# Tuning a minibinder against an ACT domain-containing protein

The target is an ACT domain-containing protein from Eubacteriales.

Target sequence: MFVKQLSVFVENKQGALSDVVALLSENGINMRAISIADTQDFGVLRMIVQDCEKAKAVLKAEKVIVAVNEVVAVELADKPGALSEVLKVLSGGGVNVEYMYAFVNPVKQSSACVVLRATDNEKAAGLLKERNIPLISQEELDAI

Starting binder sequence: GLKEVKEYLKELKKKGIKLENVIMTFNLKKNTIIAFLIYKEKGKIKVKRFKGPLDEFNEFLSLIFEFYRS

Co-folded model of the target and the binder:
Amino acid sequence: MFVKQLSVFVENKQGALSDVVALLSENGINMRAISIADTQDFGVLRMIVQDCEKAKAVLKAEKVIVAVNEVVAVELADKPGALSEVLKVLSGGGVNVEYMYAFVNPVKQSSACVVLRATDNEKAAGLLKERNIPLISQEELDAI
Amino acid sequence: GLKEVKEYLKELKKKGIKLENVIMTFNLKKNTIIAFLIYKEKGKIKVKRFKGPLDEFNEFLSLIFEFYRS
Repeated sequence: MFVKQLSVFVENKQGALSDVVALLSENGINMRAISIADTQDFGVLRMIVQDCEKAKAVLKAEKVIVAVNEVVAVELADKPGALSEVLKVLSGGGVNVEYMYAFVNPVKQSSACVVLRATDNEKAAGLLKERNIPLISQEELDAI
Repeated sequence: GLKEVKEYLKELKKKGIKLENVIMTFNLKKNTIIAFLIYKEKGKIKVKRFKGPLDEFNEFLSLIFEFYRS
């Protein structure tokens, strides 16, 4: 139903992204998606990774502040309006989306995966299921 | 914008560089996206950032899928 997301707190957004990606890659951790939420003072890197517990441990060993959150993952069909449909379903049901990011499916390379956090994730997932919009499970993300 | 993305992808193709990851973050209040092309060049991870309007999302994806196919 929901997937795990890392929230990584960094002081320098641009150099920090490359450094974190390199660190995880050097430790054999495949990163699926990342998003930057920033202010002038600090940034939050939001990540979907293949092995969340290992990634968390690697980051903590480097003294990086990290948290784990639950998010909704959605597969977008390769068709015009797929993203708009997701957004309309959620807004029409009164769901507040706190943030959203996406990545290209590394295996299929013909679809995109959208990751979102809603104030009410359960309601978001329910609305999407009612409209037959495919959700991506943690197991499916791990298998990519 | 899309023109800049297309030109950058052409340059990566000339160098024989493959994308490790393509990631997008959305600002729904401003109707914008920020896209990140992540690739390896000379053993180092590189990240290239593009910003554009949200309504260009599908066209951006088409450029990425075309890059993978070519």

All structures and binding effects here are computed predictions, not laboratory measurements.

## T25D + V47I

According to the prediction, the T25D + V47I candidate binds the target better than the starting design. On the binder's first strand, Asp25 keeps the hydrogen bond and close contact that Thr25 has with target Ser35, and adds a hydrogen bond to the backbone of target Ile36. On the third strand, Ile47 still rests against target Leu17 but gives up the valine's contact with Ser18.

The added hydrogen bond is a plausible source of the gain, though this pairing cannot separate the two changes. Both go into the working design.

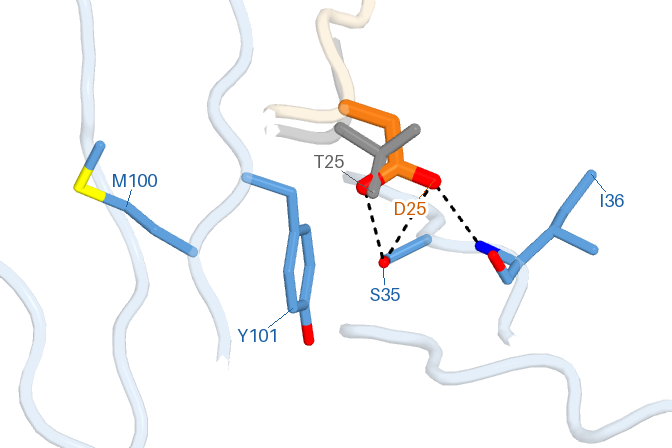
T25D beside target Ser35, Ile36, Met100 and Tyr101, with the old side chain in gray, the new one in orange and the target's residues in blue. Throughout, dashed lines are the polar contacts of just the one model drawn; some don't hold up in repeat predictions, and the text doesn't count them.

## F26E + L54M

If you make F26E + L54M, predicted binding goes down. Phe26, on the binder's first strand, lies against target Leu83, Met100 and Ala102. Glu26 keeps the backbone hydrogen bond to Met100 and gains one to the backbone of Tyr101, but loses touch with Leu83 and Ala102. In the binder's second helix, residue 54 only grazes target Leu83, whether it is leucine or methionine.

Putting a charge into a greasy patch is the likelier cost, although neither change is tested alone. The pair is dropped.

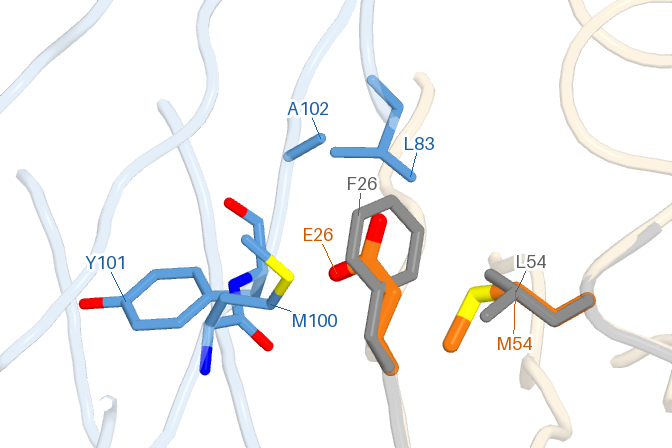
F26E + L54M, shown with target Leu83, Met100, Tyr101 and Ala102.

## Y68R

In silico, the Y68R candidate's affinity improves on the working design's. Tyr68, near the end of the binder's second helix, leans on Gln109 in a target loop. Arg68 engages another part of that loop, lying against Pro106 and hydrogen bonding to the backbone of Asn105 and Pro106.

Arginine's long side chain ends in hydrogen bond donors that suit exposed backbone carbonyls, which probably outweighs binder Phe65 also losing its contact with target Gln109. Y68R is kept.

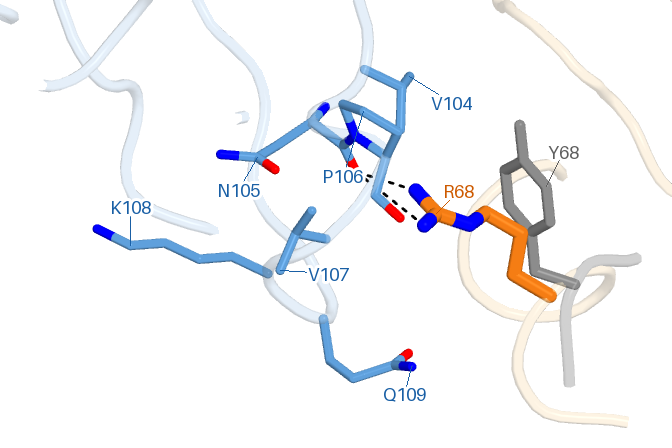
Y68R next to the target segment from Val104 to Gln109.

## L61I

The L61I candidate shows reduced predicted binding. Leu61, in the binder's second helix, sits against target Ala112, whereas Ile61 loses that contact and only brushes Val104. Binder Phe26 also slips away from target Tyr101.

The two side chains are equally large, but isoleucine branches closer to the backbone, so shape seems to matter here. Leu61 stays.

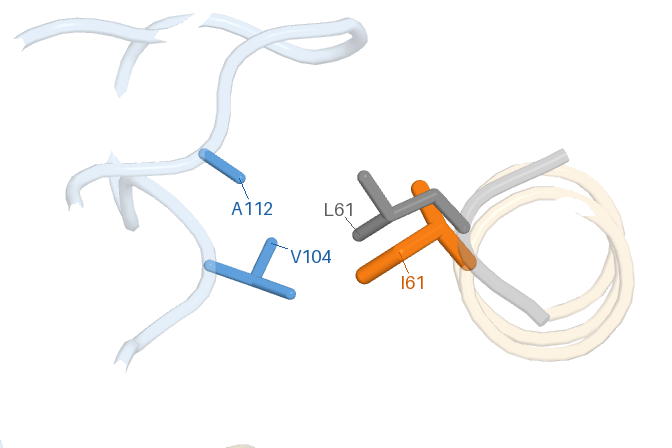
L61I with target Val104 and Ala112.

## F65R

Consider F65R, which is predicted to worsen binding. From the binder's second helix, Phe65 spreads its ring across target Asp78, Val104, Ser110 and Ser111. Arg65 trades that for a salt bridge to Asp78, and binder Arg68 loses its hydrogen bond to target Asn105.

A salt bridge near the surface competes with water, and this one apparently cannot replace the ring's broad contact. The change is discarded.

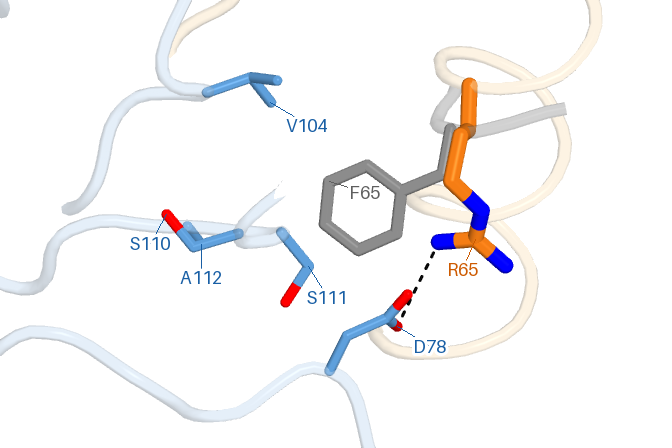
F65R among target Asp78, Val104, Ser110, Ser111 and Ala112.

## R68I

Assuming the binder acquires R68I, the complex is expected to be less stable. Isoleucine's side chain cannot donate hydrogen bonds, so the links to the backbone of target Asn105 and Pro106 vanish. Ile68 settles against Gln109, as the original tyrosine does, and binder Ile64 loses contact with target Val104.

This supports the idea that position 68 benefits from reaching the loop's backbone. The working design keeps Arg68.

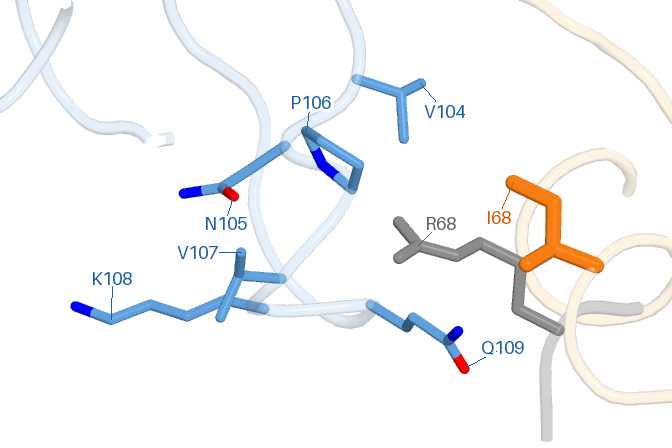
R68I alongside target residues Val104 through Gln109.

## N58S

According to the prediction, N58S binds about as well as the working design. Asn58, in the binder's second helix, merely skims the target loop of Lys79, Pro80 and Gly81, and serine does the same. Swapping small polar residues at the fringe seems to matter little, and Asn58 is retained.

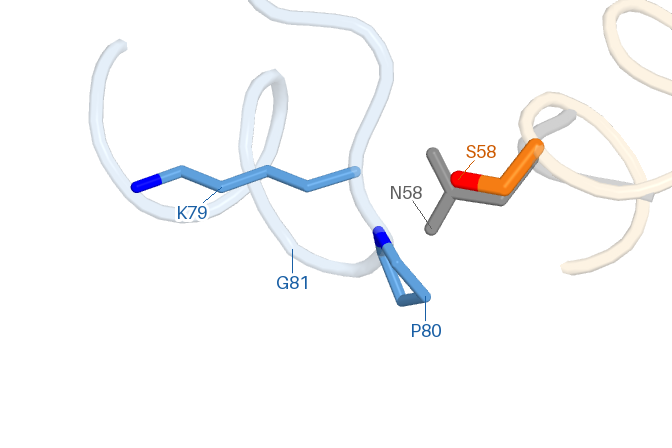
N58S near target Lys79, Pro80 and Gly81.

## N58L

If you make N58L, computed binding drops. Leu58 makes firm contact with target Pro80, where asparagine only skims the loop, so the contacts alone do not explain the decline. This rim position may simply suit a small polar side chain better than a greasy one. The candidate is set aside.

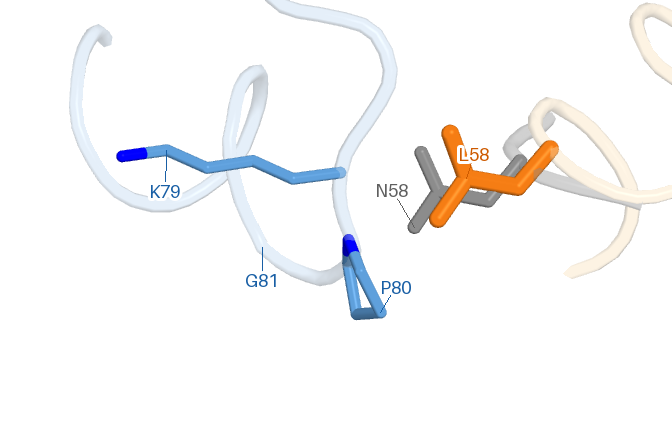
N58L facing the target's Lys79, Pro80 and Gly81.

## I23L

In silico, affinity declines with I23L. Ile23, on the binder's first strand, nestles against target Ala33 and Ile34. Leu23 keeps those contacts and also reaches Phe103, so no lost contact accounts for the result. Isoleucine generally favors strands more than leucine does, which could contribute. Ile23 stays.

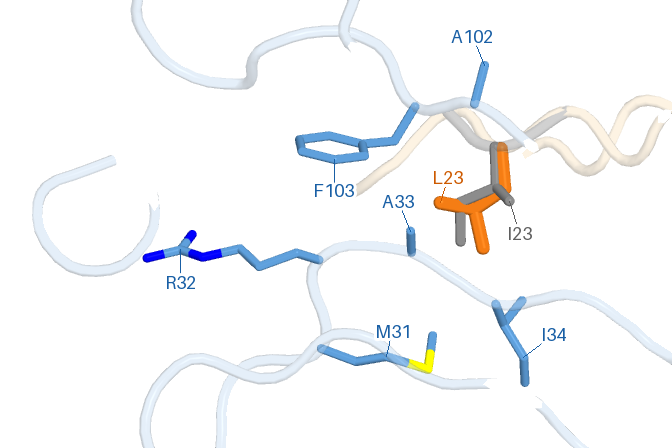
I23L with target Met31 through Ile34, Ala102 and Phe103.

## F57M + F65H

The F57M + F65H candidate shows sharply reduced predicted binding. Both changes lie in the binder's second helix. Met57 preserves the phenylalanine's contacts with target Leu76 and Leu83, but His65 has only a faint hold on Val104 and Ser111 and none on Asp78 or Ser110. Farther off, binder Met24 loses its packing against target Ala102 and Phe103, and binder Arg68 its hydrogen bond to target Asn105.

The contacts point toward the smaller, more polar ring at 65, but Met57 may share the blame. Neither change is kept.

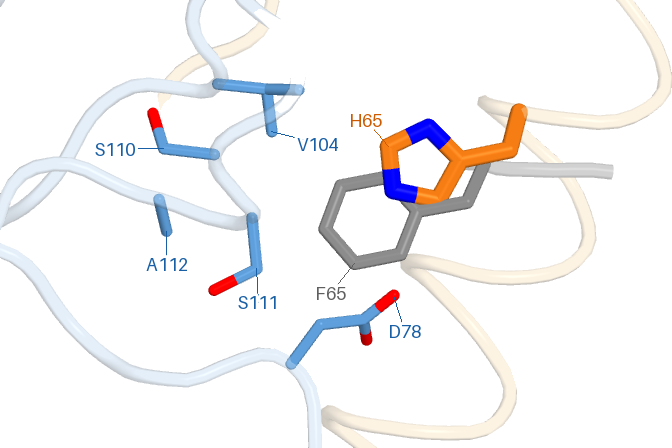
F65H with target Asp78, Val104, Ser110, Ser111 and Ala112.

## I23Y

Consider I23Y, which weakens binding in the model. Binder Tyr23 extends beyond target Ala33 and Ile34 to Met31, Arg32 and Phe103, while binder Phe65 loses contact with target Asp78.

As with leucine, touching more of the target does not help. Isoleucine's compact shape may fit this spot better than either replacement, and it remains in place.

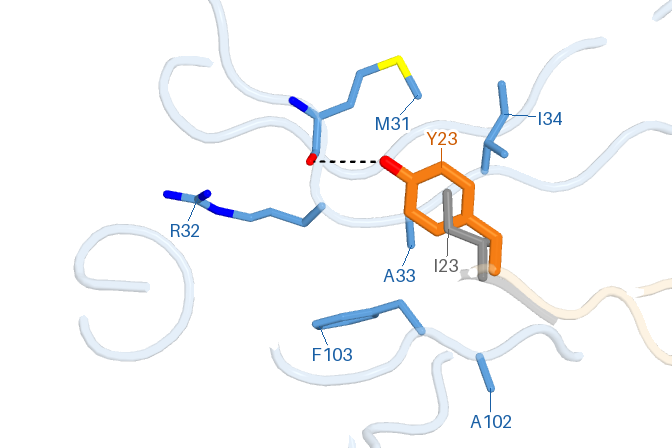
I23Y beside target Met31, Arg32, Ala33, Ile34 and Phe103.

## L28V

Assuming the binder takes on L28V, the modelled complex is less stable. Leu28, in the loop after the binder's first strand, reaches target Val97 and Met100. Valine is one carbon shorter, misses Val97 and hardly meets Met100. This hydrophobic patch appears to need the longer reach, so Leu28 stays.

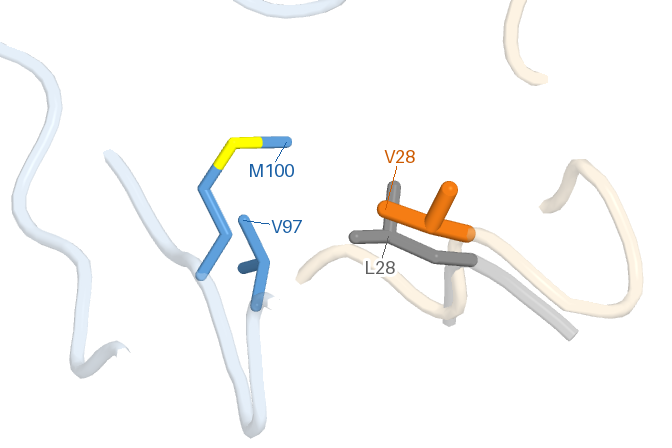
L28V with target Val97 and Met100.

## D25L

According to the prediction, D25L binds far worse than the working design. Binder Leu25 still lies against target Ser35, but the hydrogen bonds to that serine and to the backbone of Ile36 are gone.

Leucine is close to aspartate in size, so the likely problem is covering polar groups without offering them a partner. Both threonine and aspartate can bond to Ser35. Asp25 is retained.

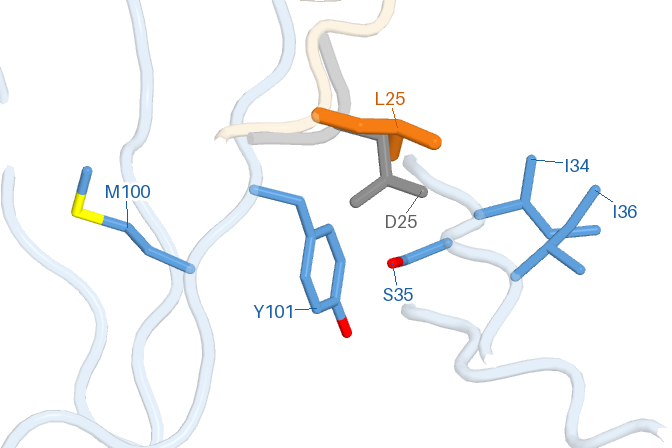
D25L near target Ile34, Ser35, Ile36, Met100 and Tyr101.

## L61R

If you make L61R, predicted binding falls steeply. Binder Arg61 abandons target Ala112 and hydrogen bonds to the backbone of Ala77. One helical turn away, binder Phe65 loses target Asp78, Val104 and Ser110, picking up Gln109 instead.

A long, charged side chain here seems to disturb its neighbor's packing as well as giving up its own. Like isoleucine, it fails to reproduce leucine's fit against Ala112, and it is dropped.

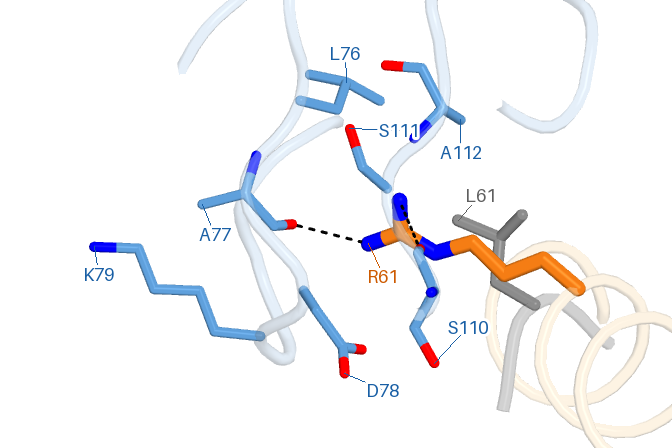
L61R with target Leu76 through Lys79 and Ser110 through Ala112.

## E20K

In silico, the E20K candidate's affinity rises above the working design's. Glu20, on the binder's first strand, has no lasting contact with the target, and Lys20 only grazes target Ser25 and Asn30. Binder Ile47 regains target Ser18, while binder Phe26 loses target Tyr101.

These small shifts do not explain the gain. The target carries a net negative charge, so a longer-range electrostatic benefit is possible. E20K is carried forward.

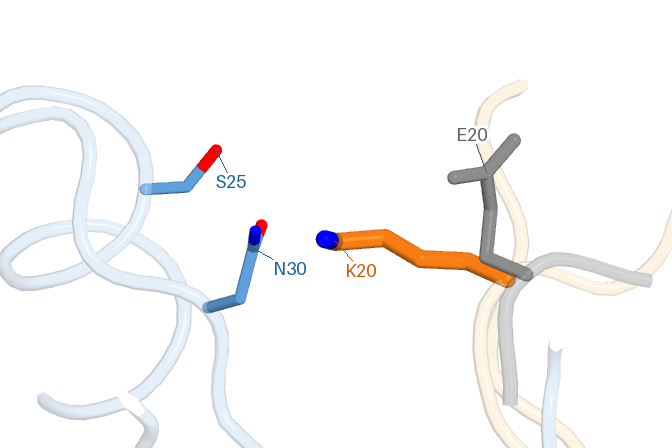
E20K near target Ser25 and Asn30.

## F50I

The F50I candidate shows essentially unchanged predicted binding. Position 50, on the binder's third strand, has no persistent contact with the target as either residue, which fits the neutral result. The working design keeps Phe50.

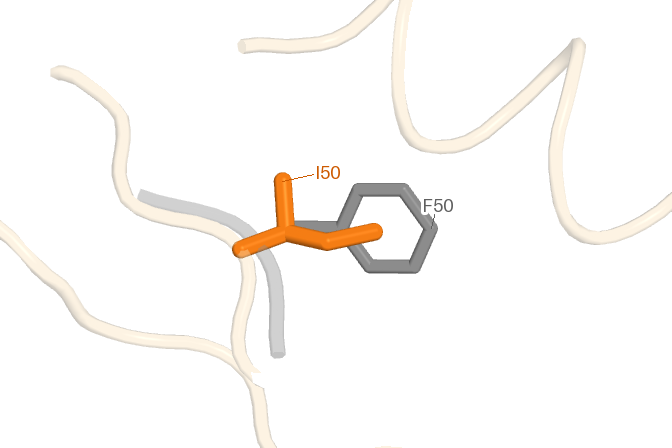
F50I, with no target residue close enough to be drawn.

## F26I + F65S

Consider F26I + F65S, which is predicted to weaken binding. Binder Ile26 holds on to target Met100 and its backbone hydrogen bond, but no longer reaches Leu83 or Ala102. Binder Ser65 just brushes target Gln109 and Ser110, where the ring covers Val104, Ser110 and Ser111.

Both changes shrink the contact surface, and the loss cannot be assigned to either from this candidate. Both phenylalanines stay.

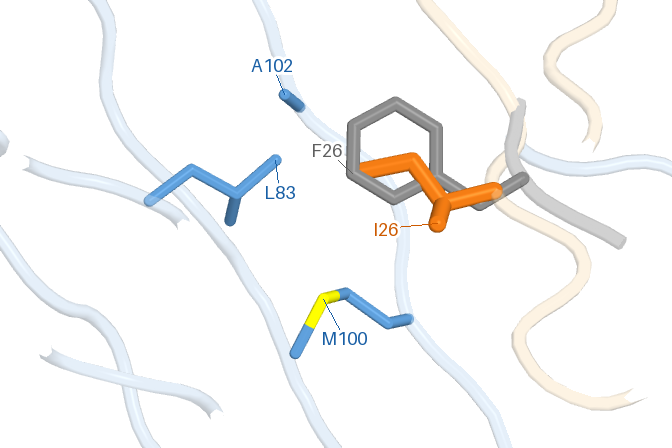
F26I with target Leu83, Met100 and Ala102.

## V22A

Assuming the binder acquires V22A, the complex is predicted to be more stable. On the binder's first strand, Ala22 touches target Val104 and shares a backbone hydrogen bond with it, just as valine does. Binder Phe26 recovers target Tyr101, while binder Met24 loses target Phe103.

The contacts offer no clear reason for the gain, though a smaller side chain may let the paired strands settle more comfortably. V22A joins the working design.

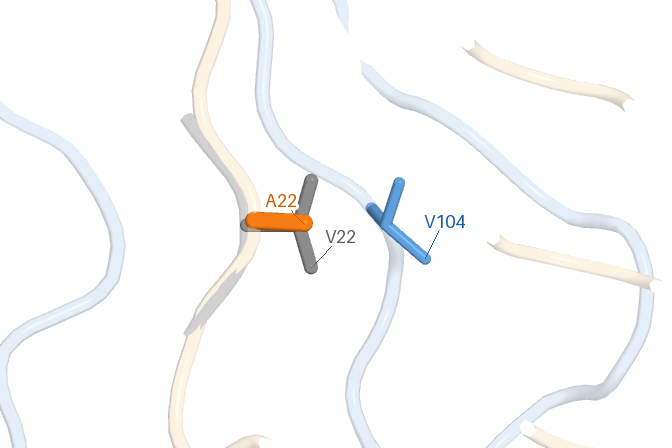
V22A beside target Val104.

## F65S

According to the prediction, F65S on its own binds worse than the working design. Binder Ser65 hydrogen bonds to the backbone of target Ser110 but gives up the ring's packing against Val104, Ser110 and Ser111. Binder Arg68 and Arg69 lose their hydrogen bonds to target Asn105 and Ser110, respectively, and binder Met24 loses its packing against target Ala102.

As with arginine here, a new polar interaction does not seem to make up for the ring. Phe65 stays.

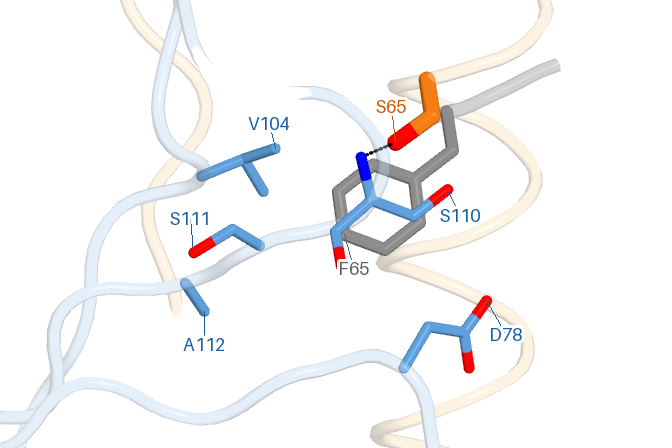
F65S among target Asp78, Val104, Ser110, Ser111 and Ala112.

## The final design

The best design overall carries E20K + V22A + T25D + V47I + Y68R. It is predicted to bind far better than the starting design, and its interface is modelled with confidence.

Final binder sequence: GLKEVKEYLKELKKKGIKLKNAIMDFNLKKNTIIAFLIYKEKGKIKIKRFKGPLDEFNEFLSLIFEFRRS

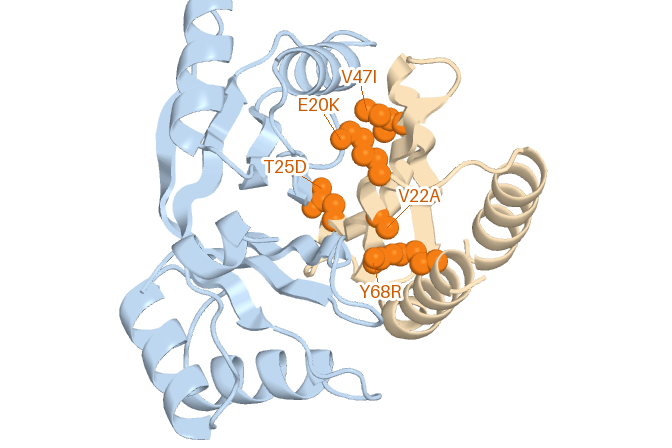
The whole final complex, with the target in pale blue, the binder in pale orange and the side chains that differ from the start as orange spheres.

## What this target wants from a binder

The predictions favor a binder strand that pairs with the target's, with backbone hydrogen bonds from binder positions 22, 24 and 26 to target Val104, Ala102 and Met100. Along it, they prefer a small alanine at 22, isoleucine at 23, and a hydrogen-bonding residue such as aspartate at 25, facing target Ser35 and Ile36. Lysine is favored over glutamate at 20, for uncertain reasons.

Hydrophobic side chains carry much of the remaining modelled interface. Binder Phe26 and Phe57 meet target Leu83 and Ala102, and binder Ile47 meets target Leu17 and Val21, though none of the three is tested alone. The evidence is more direct for binder Leu28 against target Val97 and Met100, Leu61 against target Ala112, and Phe65 across target Val104, Ser110 and Ser111. At binder position 68, arginine is favored, probably because it bonds to the backbone of target Asn105 and Pro106.

The predictions argue against leucine at binder positions 23, 25 and 58, tyrosine at 23, a shorter side chain at 28, isoleucine or arginine at 61, polar replacements at 65 and isoleucine at 68. An added contact is not enough by itself: the side chain has to suit the shape and polarity of the patch it meets.